The target is a DUF493 domain-containing protein from Helicobacter.

Target sequence: MQHIEGKPDITYPCQWEYRIVGEKQHRIEEIVGDIMQKPYYLEVKNHSSGGRFVSMHLSTMVDSEEERNEIFSKLANHKEIKMVI

Starting nanobody, numbered sequentially: QVQLQESGGGLVQPGGSLRLSCAASGSTEKHYFMGWYRQTPGNQRELVATISHFGRTEYADSLKGRFTISRENAENTVYLQMNSLKPEDTAIYYCKYEFMRRGSPPQVYWGQGTQVTVSS

The two are predicted to dock like this:
């Protein structure tokens, strides 16, 4: 699910999905496991042609915009994570 | 349907130790959290400790150092080692099992609870 621009009214708690790109699936799994302190769902979505990158979808319930952004920042700032959407 | 079997509660003197266990059955979830909560009469359940399937733990601040949560991968079983027990640790201790599937709210299962009584 893409982030909605224009600051729509979001009712919390809500389910939020992040798209995470990195080179190694097992490392993304470990990184997410280290960051998340609450139940989450994580699955492989696809691999790049040639297998260099893997895209994984992380879904969790977020209780506030602050928590949503904190999770984003921890993921995006990790040096083994190529991209977070 | 997840079922939780708790054991290990009982009566113990101050300063003593107990080890609680909780075995989960009926679940094949890959990413789960298990934990222990406790409740005294007239109060809300409070967190004691949680552990994830990766072994990441969290404790109530007041209980750090006295209580240790651990798990056995092959059996979906978690343990709570309680040391240096005090009368204020007297409570019903509940096992909790949580997981999430895509597109659904978190699913939560509670055990029936096991009584821990710390008294001379």
């Amino acid at each position: 699910m893409q982030h909605i621009e224009g600051k729509p009214d979001i009712t919390y708690p809500c389910q939020w999905e992040y798209r995470i790109v990195g080179e190694k699936q097992h490392r993304i799994e470990e990184i997410v496991g280290d960051i998340m302190q609450k139940p989450y769902y994580l699955e492989v979505k696809n691999h790049s042609s040639g297998g260099r990158f893997v895209s994984m979808h992380l879904s969790t319930m977020v209780d506030s915009e602050e928590e949503r952004n904190e999770i984003f920042s921890k993921l995006a700032n990790h040096k083994e994570i190529k991209m977070v959407i | 349907q997840v079922q939780l079997q708790e054991s290990g509660g009982g009566l113990v003197q101050p300063g003593g130790s107990l080890r609680l266990s909780c075995a989960a059955s009926g679940s094949t979830e890959k990413h789960y959290f298990m934990g222990w909560y406790r409740q005294t009469p007239g109060n809300q359940r409070e967190l004691v400790a949680t552990i994830s399937h990766f072994g990441r733990t969290e404790y109530a601040d007041s209980l750090k150092g006295r209580f240790t949560i651990s798990r056995e991968n092959a059996e979906n079983t978690v343990y709570l080692q309680m040391n240096s027990l005090k009368p204020e640790d007297t409570a019903i201790y509940y096992c909790k099992y949580e997981f999430m599937r895509r597109g659904s709210p978190p699913q939560v299962y509670w055990g029936q609870g096991t009584q821990v009584t710390v008294s001379s």

Every gain, loss or tie described here, like every structure, is computed rather than measured.

## Round 1

Problem. In the template, the best design so far, binder Arg102 in CDR3 forms salt bridges with target Glu17 and Glu43, rests on Tyr41 and lies near the like-charged Lys45. Evaluate p.Arg102Leu: is the predicted binding better, worse or equivalent?

Solution. Equivalent, so the template stays. Leucine packs against target Tyr41 and His57. Nonpolar contact and relief from repulsion may offset the lost salt bridges.

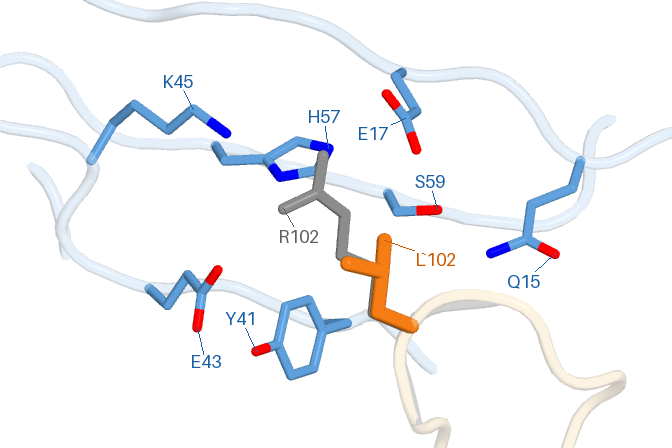
Binder p.Arg102Leu near target Glu17, Tyr41, Glu43 and His57, with the old side chain gray, the new one orange and target residues blue. Here and below, any dashes link polar atoms that lie close in one sampled model; the discussion ignores those that don't recur across predictions.

## Round 2

Problem. Binder Arg56 in CDR2 packs and forms a salt bridge with target Asp34. Binder Arg101 and Gly103 graze target Gln15, the former also Tyr41. Is a variant with p.Arg56Pro, p.Arg101Leu, p.Arg102Tyr and p.Gly103Ser predicted to bind more strongly or weakly?

Solution. More weakly, and it is dropped. No reliable pose emerges. Losing the charge beside target Asp34 may contribute, but no substitution is isolated.

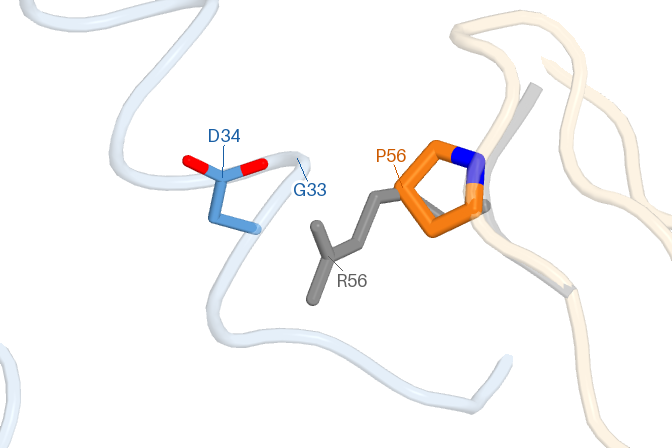
Binder p.Arg56Pro, overlaid on the template pose, near target Gly33 and Asp34.

## Round 3

Problem. Binder Phe33 in CDR1 lies against the target loop of Gln37, Lys38, Pro39 and Tyr40. Does p.Phe33Tyr enhance predicted affinity?

Solution. No, it diminishes it, and phenylalanine stays. The variant cannot be placed with confidence. Tyrosine adds only a hydroxyl, which suggests a snug site with little room for a polar group.

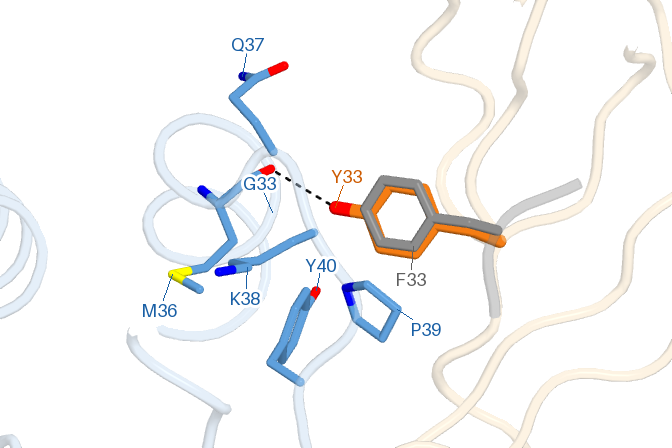
Binder p.Phe33Tyr beside the target loop from Met36 to Tyr40.

## Round 4

Problem. Binder Phe33 covers the target loop, Arg56 and Arg102 supply salt bridges, and Arg101 is peripheral. Rate p.Phe33Asp, p.Arg56Thr, p.Arg101Tyr and p.Arg102Trp together as positive, negative or null for predicted affinity.

Solution. Strongly negative, most likely, so the set is discarded. The pose is uncertain. Swapping a packed ring for a carboxylate while removing three positive charges offers several possible causes.

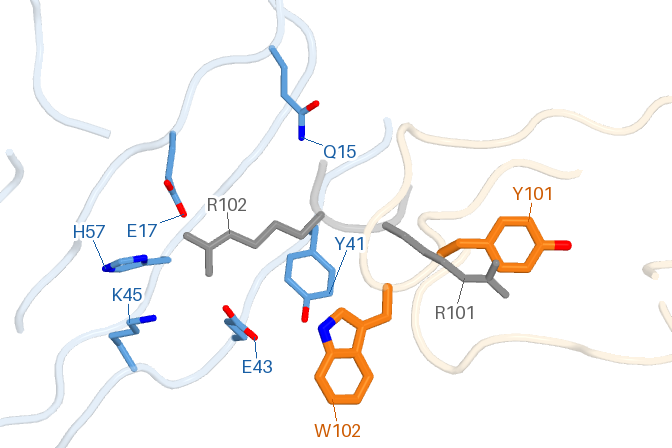
Binder p.Arg102Trp and p.Arg101Tyr, overlaid on the template pose, near target Gln15, Glu17, Tyr41 and Glu43.

## Round 5

Problem. Binder Phe54 leans on target helix residues Glu29 and Gly33, binder Glu58 brushes target Gln37, and binder Glu98 packs against target Pro39. Do p.Phe54Leu, p.Glu58Ser, p.Glu98Leu and p.Arg102Gly, which removes a salt-bridging side chain, reduce predicted affinity?

Solution. Yes, it seems to fall sharply, and the template stands. With no dependable pose and several contacts altered together, the cause cannot be assigned.

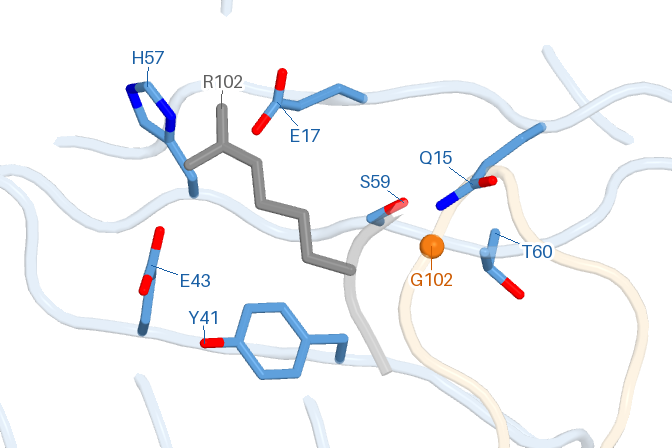
Binder p.Arg102Gly, overlaid on the template pose, near target Glu17, Tyr41 and Glu43.

## Round 6

Problem. Binder Phe33 and Arg56 engage the target loop and helix, while Arg102 and Gly103 lie by its strands. Are p.Phe33Trp, p.Arg56Lys, p.Arg102Phe and p.Gly103Ala bad news for predicted binding?

Solution. Yes, and none is kept. The binding mode is unresolved. Tryptophan may crowd a site where even tyrosine fares poorly, though it is not tested alone.

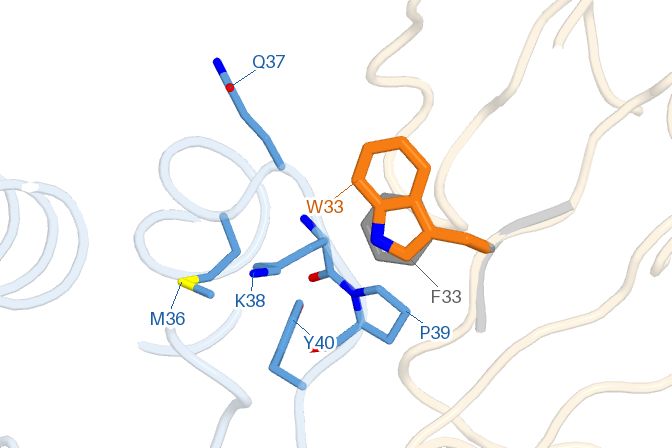
Binder p.Phe33Trp beside target Gln37, Lys38, Pro39 and Tyr40.

## Round 7

Problem. Binder Phe54 touches the target helix, Pro106 rests on target Met61, and binder Arg101 and Ser104 skim target Gln15. Evaluate p.Phe54Met, p.Arg101Lys, p.Ser104Asp and p.Pro106Leu: better, worse or equivalent in prediction?

Solution. Equivalent, leaving the template unchanged. Binder Met54 meets target Glu30 and Gly33, Leu106 shifts to target Pro39, and binder His53 gains a hydrogen bond to target Tyr40. Binder Met100 loses target Ser59, and Arg102 its bridge to target Glu17. Gains and losses apparently cancel.

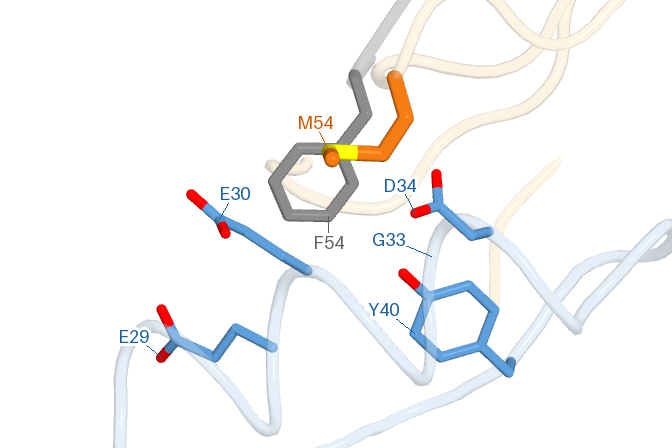
Binder p.Phe54Met near target Glu29, Glu30 and Gly33.

## Round 8

Problem. Binder Lys30 pairs with target Glu29, and binder His31 packs against target Tyr40 and Leu42. Binder Met100 nestles among target Gln15, Pro39, Tyr40, Ser59, Thr60 and Met61. With p.Lys30Arg, p.His31Glu, p.Arg56Asn and p.Met100Ile, is predicted binding stronger or weaker?

Solution. Much weaker, so the variant is set aside. It has no trustworthy pose. Branched isoleucine may fit poorly where flexible methionine reaches in, but the other substitutions could matter as much.

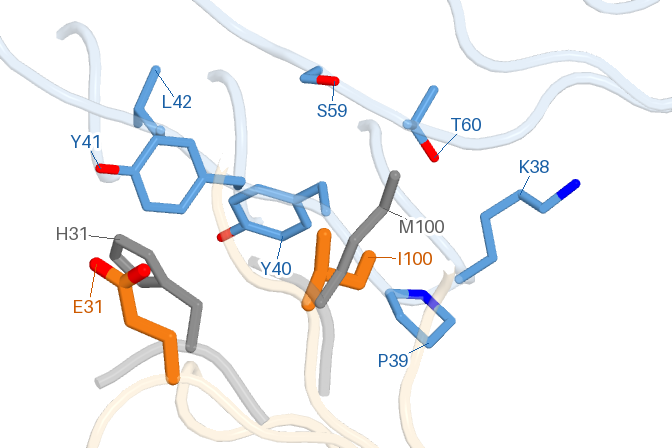
Binder p.Met100Ile and p.His31Glu, overlaid on the template pose, near target Pro39, Tyr40, Leu42 and Thr60.

## Round 9

Problem. Binder Phe33, Glu98 and Met100 converge on target Pro39, while binder Phe54 faces the helix. Do p.Phe33Leu, p.Phe54His, p.Glu98Phe and p.Met100Lys enhance predicted affinity?

Solution. No, it is greatly diminished, and the template holds. No convincing complex is modelled. Disturbing three residues around one proline, and perhaps burying a lysine charge, could explain this.

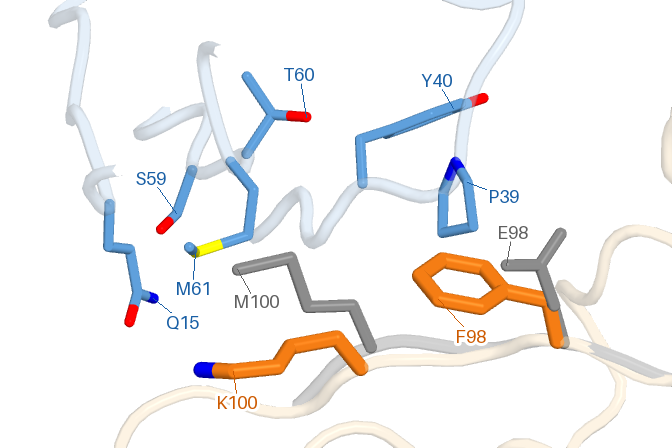
Binder p.Met100Lys and p.Glu98Phe, overlaid on the template pose, near target Gln15, Pro39, Tyr40 and Met61.

## Round 10

Problem. Binder Arg56 holds target Asp34 through packing and a salt bridge. Rate p.Arg56Leu alone as positive, negative or null for predicted affinity.

Solution. Negative, most likely, so arginine stays. The pose becomes unreliable. Leucine offers neither charge nor a hydrogen-bonding side chain, and this acidic end of the target helix probably needs a polar partner.

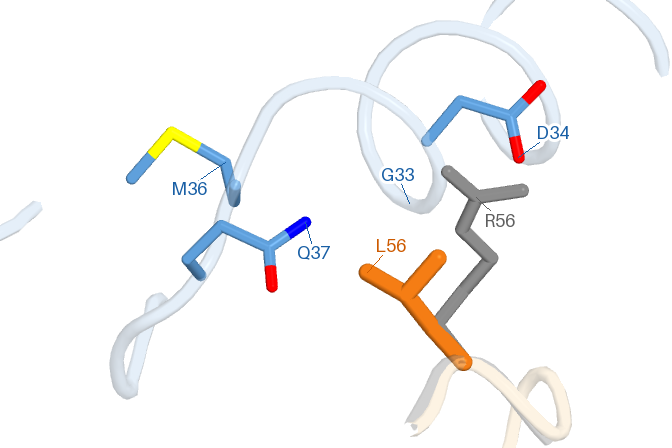
Binder p.Arg56Leu, overlaid on the template pose, near target Asp34 and Gln37.

## Round 11

Problem. Binder Lys30 and Phe54 both contact target Glu29, while binder Phe99 grazes target Pro39 and Pro106 sits on target Met61. Do p.Lys30Tyr, p.Phe54Leu, p.Phe99Leu and p.Pro106Leu reduce predicted affinity?

Solution. Yes, it seems to decrease, and they are dropped. The placement is doubtful. Leu106 is tolerated in round 7, so suspicion falls more on the others, including the loss of the Lys30 salt bridge.

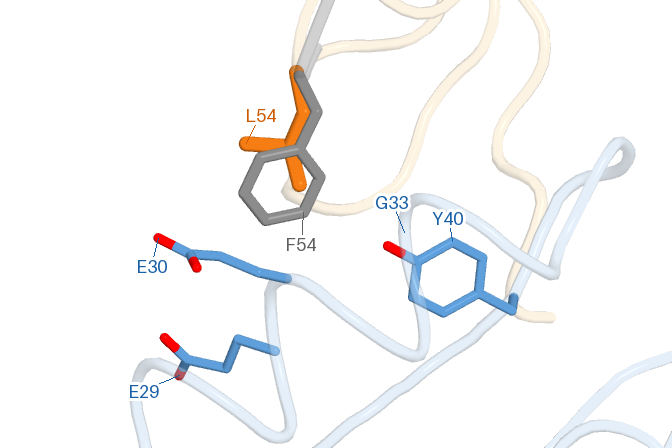
Binder p.Phe54Leu, overlaid on the template pose, near target Glu29, Glu30 and Gly33.

## Round 12

Problem. Binder Phe54 lies over target Glu29 and Gly33. Is p.Phe54His, by itself, bad news for predicted binding?

Solution. No, it is good news, and this becomes the template. Histidine packs against target Glu30, Gly33 and Asp34 and hydrogen-bonds to Asp34. Binder His53 gains a hydrogen bond to target Tyr40, while binder Arg56 stops packing on Asp34. A polar ring plausibly suits this acidic helix better, and the loss in round 9 probably comes from the accompanying substitutions.

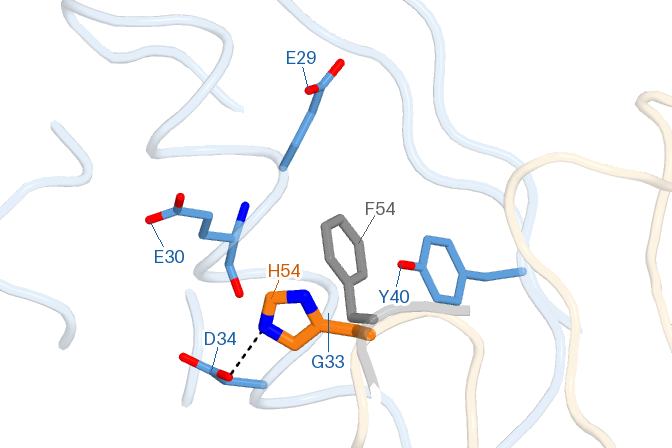
Binder p.Phe54His near target Glu30, Gly33 and Asp34.

## Round 13

Problem. Binder Glu98 in CDR3 packs only against target Pro39. Evaluate p.Glu98Val: is predicted binding better, worse or equivalent?

Solution. Far worse, so glutamate remains. No credible pose is found, and one lost contact hardly explains so large an effect. Glutamate may help shape CDR3, which would also fit the losses in the sets carrying leucine or phenylalanine here.

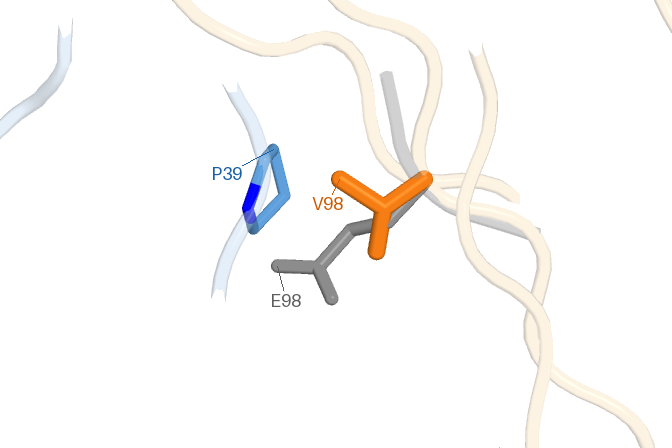
Binder p.Glu98Val, overlaid on the template pose, beside target Pro39.

## Round 14

Problem. Binder Arg56 now hydrogen-bonds to the backbone of target Asp34 and packs against Gln37. Binder Lys30, Glu98 and Arg101 contact target Glu29, Pro39 and, faintly, Tyr41, respectively. Do p.Lys30Gly, p.Arg56Ser, p.Glu98Phe and p.Arg101Gln make predicted binding stronger or weaker?

Solution. Much weaker, and none is retained. The pose is again unsettled. Losing Glu98 might suffice, given round 13, and the shortened residues 30 and 56 may add to it.

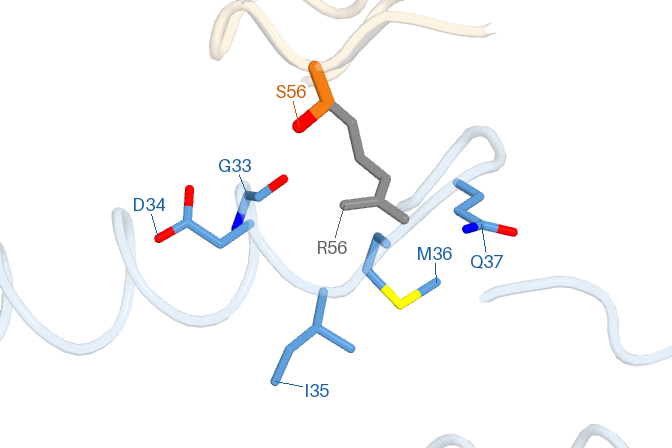
Binder p.Arg56Ser, overlaid on the template pose, near target Asp34 and Gln37.

## Round 15

Problem. Binder His31 in CDR1 rests on target Tyr40 and Leu42. Does p.His31Tyr enhance predicted affinity?

Solution. Yes, and it is carried forward. Tyrosine touches the same two target residues, so no new partner explains the gain. Its larger ring may cover this hydrophobic patch more fully.

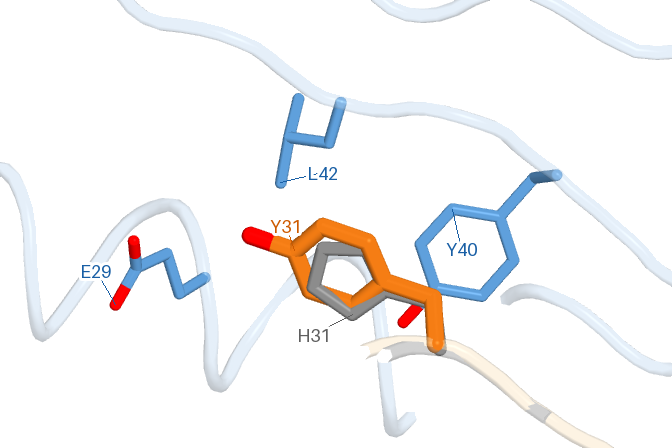
Binder p.His31Tyr near target Glu29, Tyr40 and Leu42.

## Round 16

Problem. Binder Arg56 contacts target Asp34 and Gln37, and binder Arg102 still bridges target Glu17 and Glu43. Binder Gly103 brushes target Gln15, while Pro105 has no stable contact. Rate p.Arg56Lys, p.Arg102Leu, p.Gly103His and p.Pro105Gly for predicted affinity: positive, negative or null?

Solution. Positive, most likely, and all four enter the template. Binder Lys56 keeps the backbone hydrogen bond and packs against target Asp34, Met36 and Gln37. Binder Leu102 rests on target Tyr41, and its backbone hydrogen-bonds to Gln15. Binder His103 makes no lasting contact, Gly105 grazes Gln15, and Met100 trades target Ser59 for Tyr41. CDR3 may settle better against the strands, but no substitution earns individual credit: Leu102 alone is neutral in round 1.

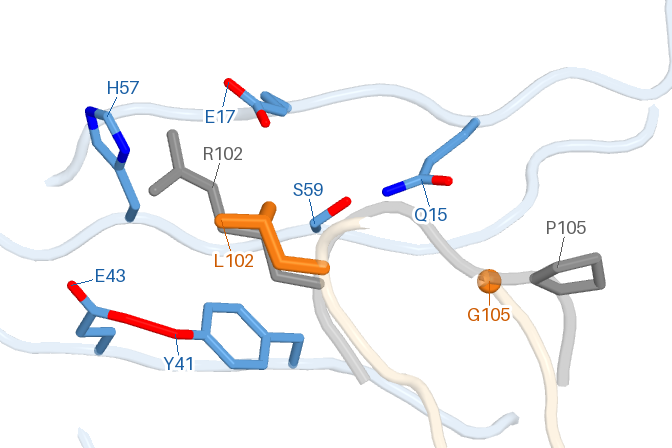
Binder p.Arg102Leu and p.Pro105Gly near target Gln15, Glu17, Tyr41 and Glu43.

## Round 17

Problem. Binder Arg101 lightly touches target Gln15 and Tyr41. Does p.Arg101Ser reduce predicted affinity?

Solution. No, it seems steady, and the template is unchanged. Serine keeps only a glancing contact with target Gln15, suggesting that the long charged side chain contributes little.

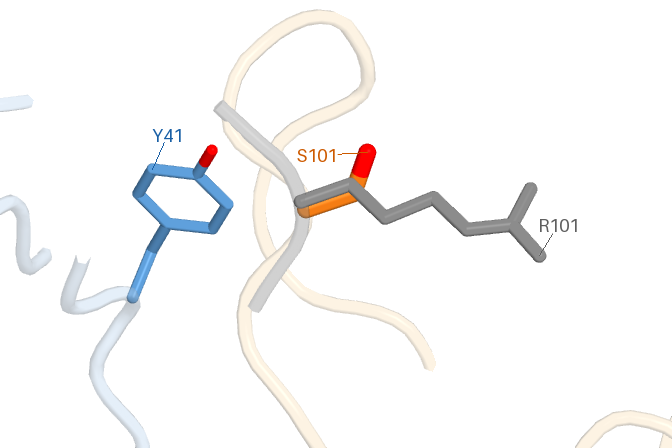
Binder p.Arg101Ser near target Tyr41.

## Round 18

Problem. Binder His53 hydrogen-bonds to target Tyr40, binder Glu58 and Arg101 make marginal contacts, and binder Val108 has no steady one. Are p.His53Thr, p.Glu58Asn, p.Arg101Ser and p.Val108Ala bad news for predicted binding?

Solution. No, they are good news, and all are adopted. Binder Thr53, Asn58 and Ala108 make no stable target contact, and Ser101 only skims target Gln15. With a hydrogen bond lost, the contacts do not explain the gain.

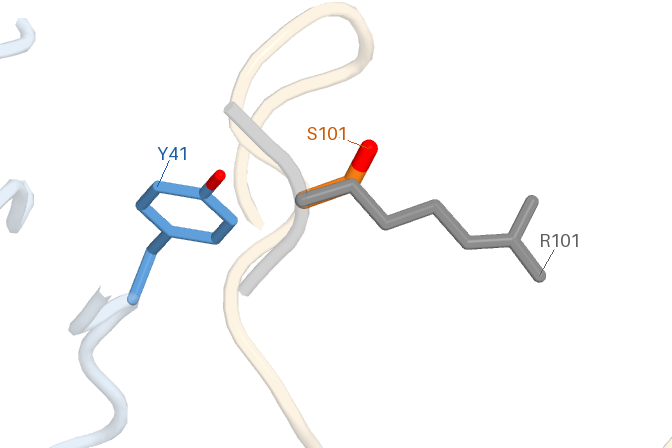
Binder p.Arg101Ser near target Tyr41.

## Round 19

Problem. Binder Phe99 just reaches target Pro39. Evaluate p.Phe99Trp: better, worse or equivalent for predicted binding?

Solution. Equivalent, so phenylalanine stays. Tryptophan makes the same faint contact, and its extra bulk probably lies away from the target.

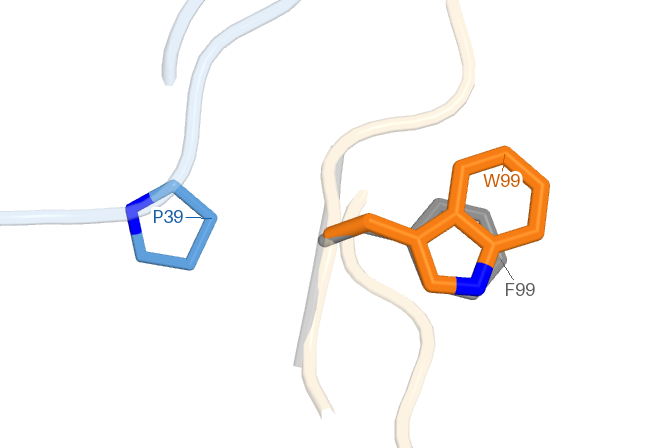
Binder p.Phe99Trp beside target Pro39.

## What the predictions favor

The round 18 design is the best overall, with a confidently modelled interface and far better predicted binding than the start. It carries p.His31Tyr, p.His53Thr, p.Phe54His, p.Arg56Lys, p.Glu58Asn, p.Arg101Ser, p.Arg102Leu, p.Gly103His, p.Pro105Gly and p.Val108Ala.

Final sequence: QVQLQESGGGLVQPGGSLRLSCAASGSTEKYYFMGWYRQTPGNQRELVATISTHGKTNYADSLKGRFTISRENAENTVYLQMNSLKPEDTAIYYCKYEFMSLHSGPQAYWGQGTQVTVSS

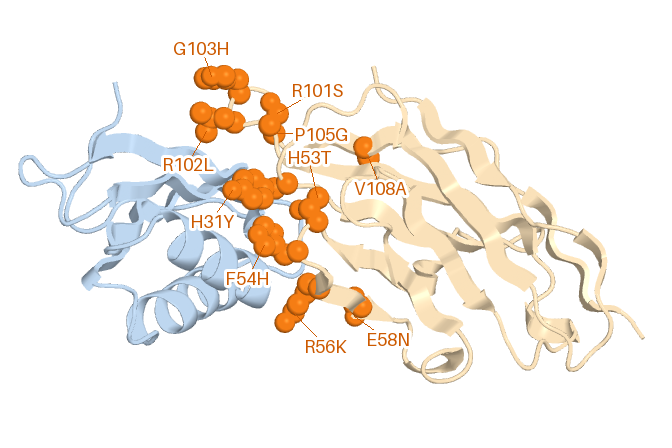
The final complex, with the target pale blue, the binder pale orange and side chains that differ from the start as orange spheres.

Around the target loop from Gln37 to Tyr40, the predictions favor keeping binder Phe33, Glu98 and Met100, the last also reaching into the neighboring strands. The evidence for Met100 comes only from its contacts and from combined substitutions. Binder position 31 does better with tyrosine, which covers target Tyr40 and Leu42 and, in the final model, hydrogen-bonds to Glu29.

Along the acidic target helix, the predictions favor polar and positive partners: binder Lys30 opposite Glu29, His54 over Glu30 and Gly33, and a long basic residue at 56 beside Asp34. At the target strands, binder Leu102 on Tyr41 serves without salt bridges, and Pro106 rests on Met61. Binder positions 99 and 101 tolerate the single substitutions tried.

The predictions argue against adding even a hydroxyl to binder Phe33, or placing a hydrophobic side chain at binder position 56 or 98.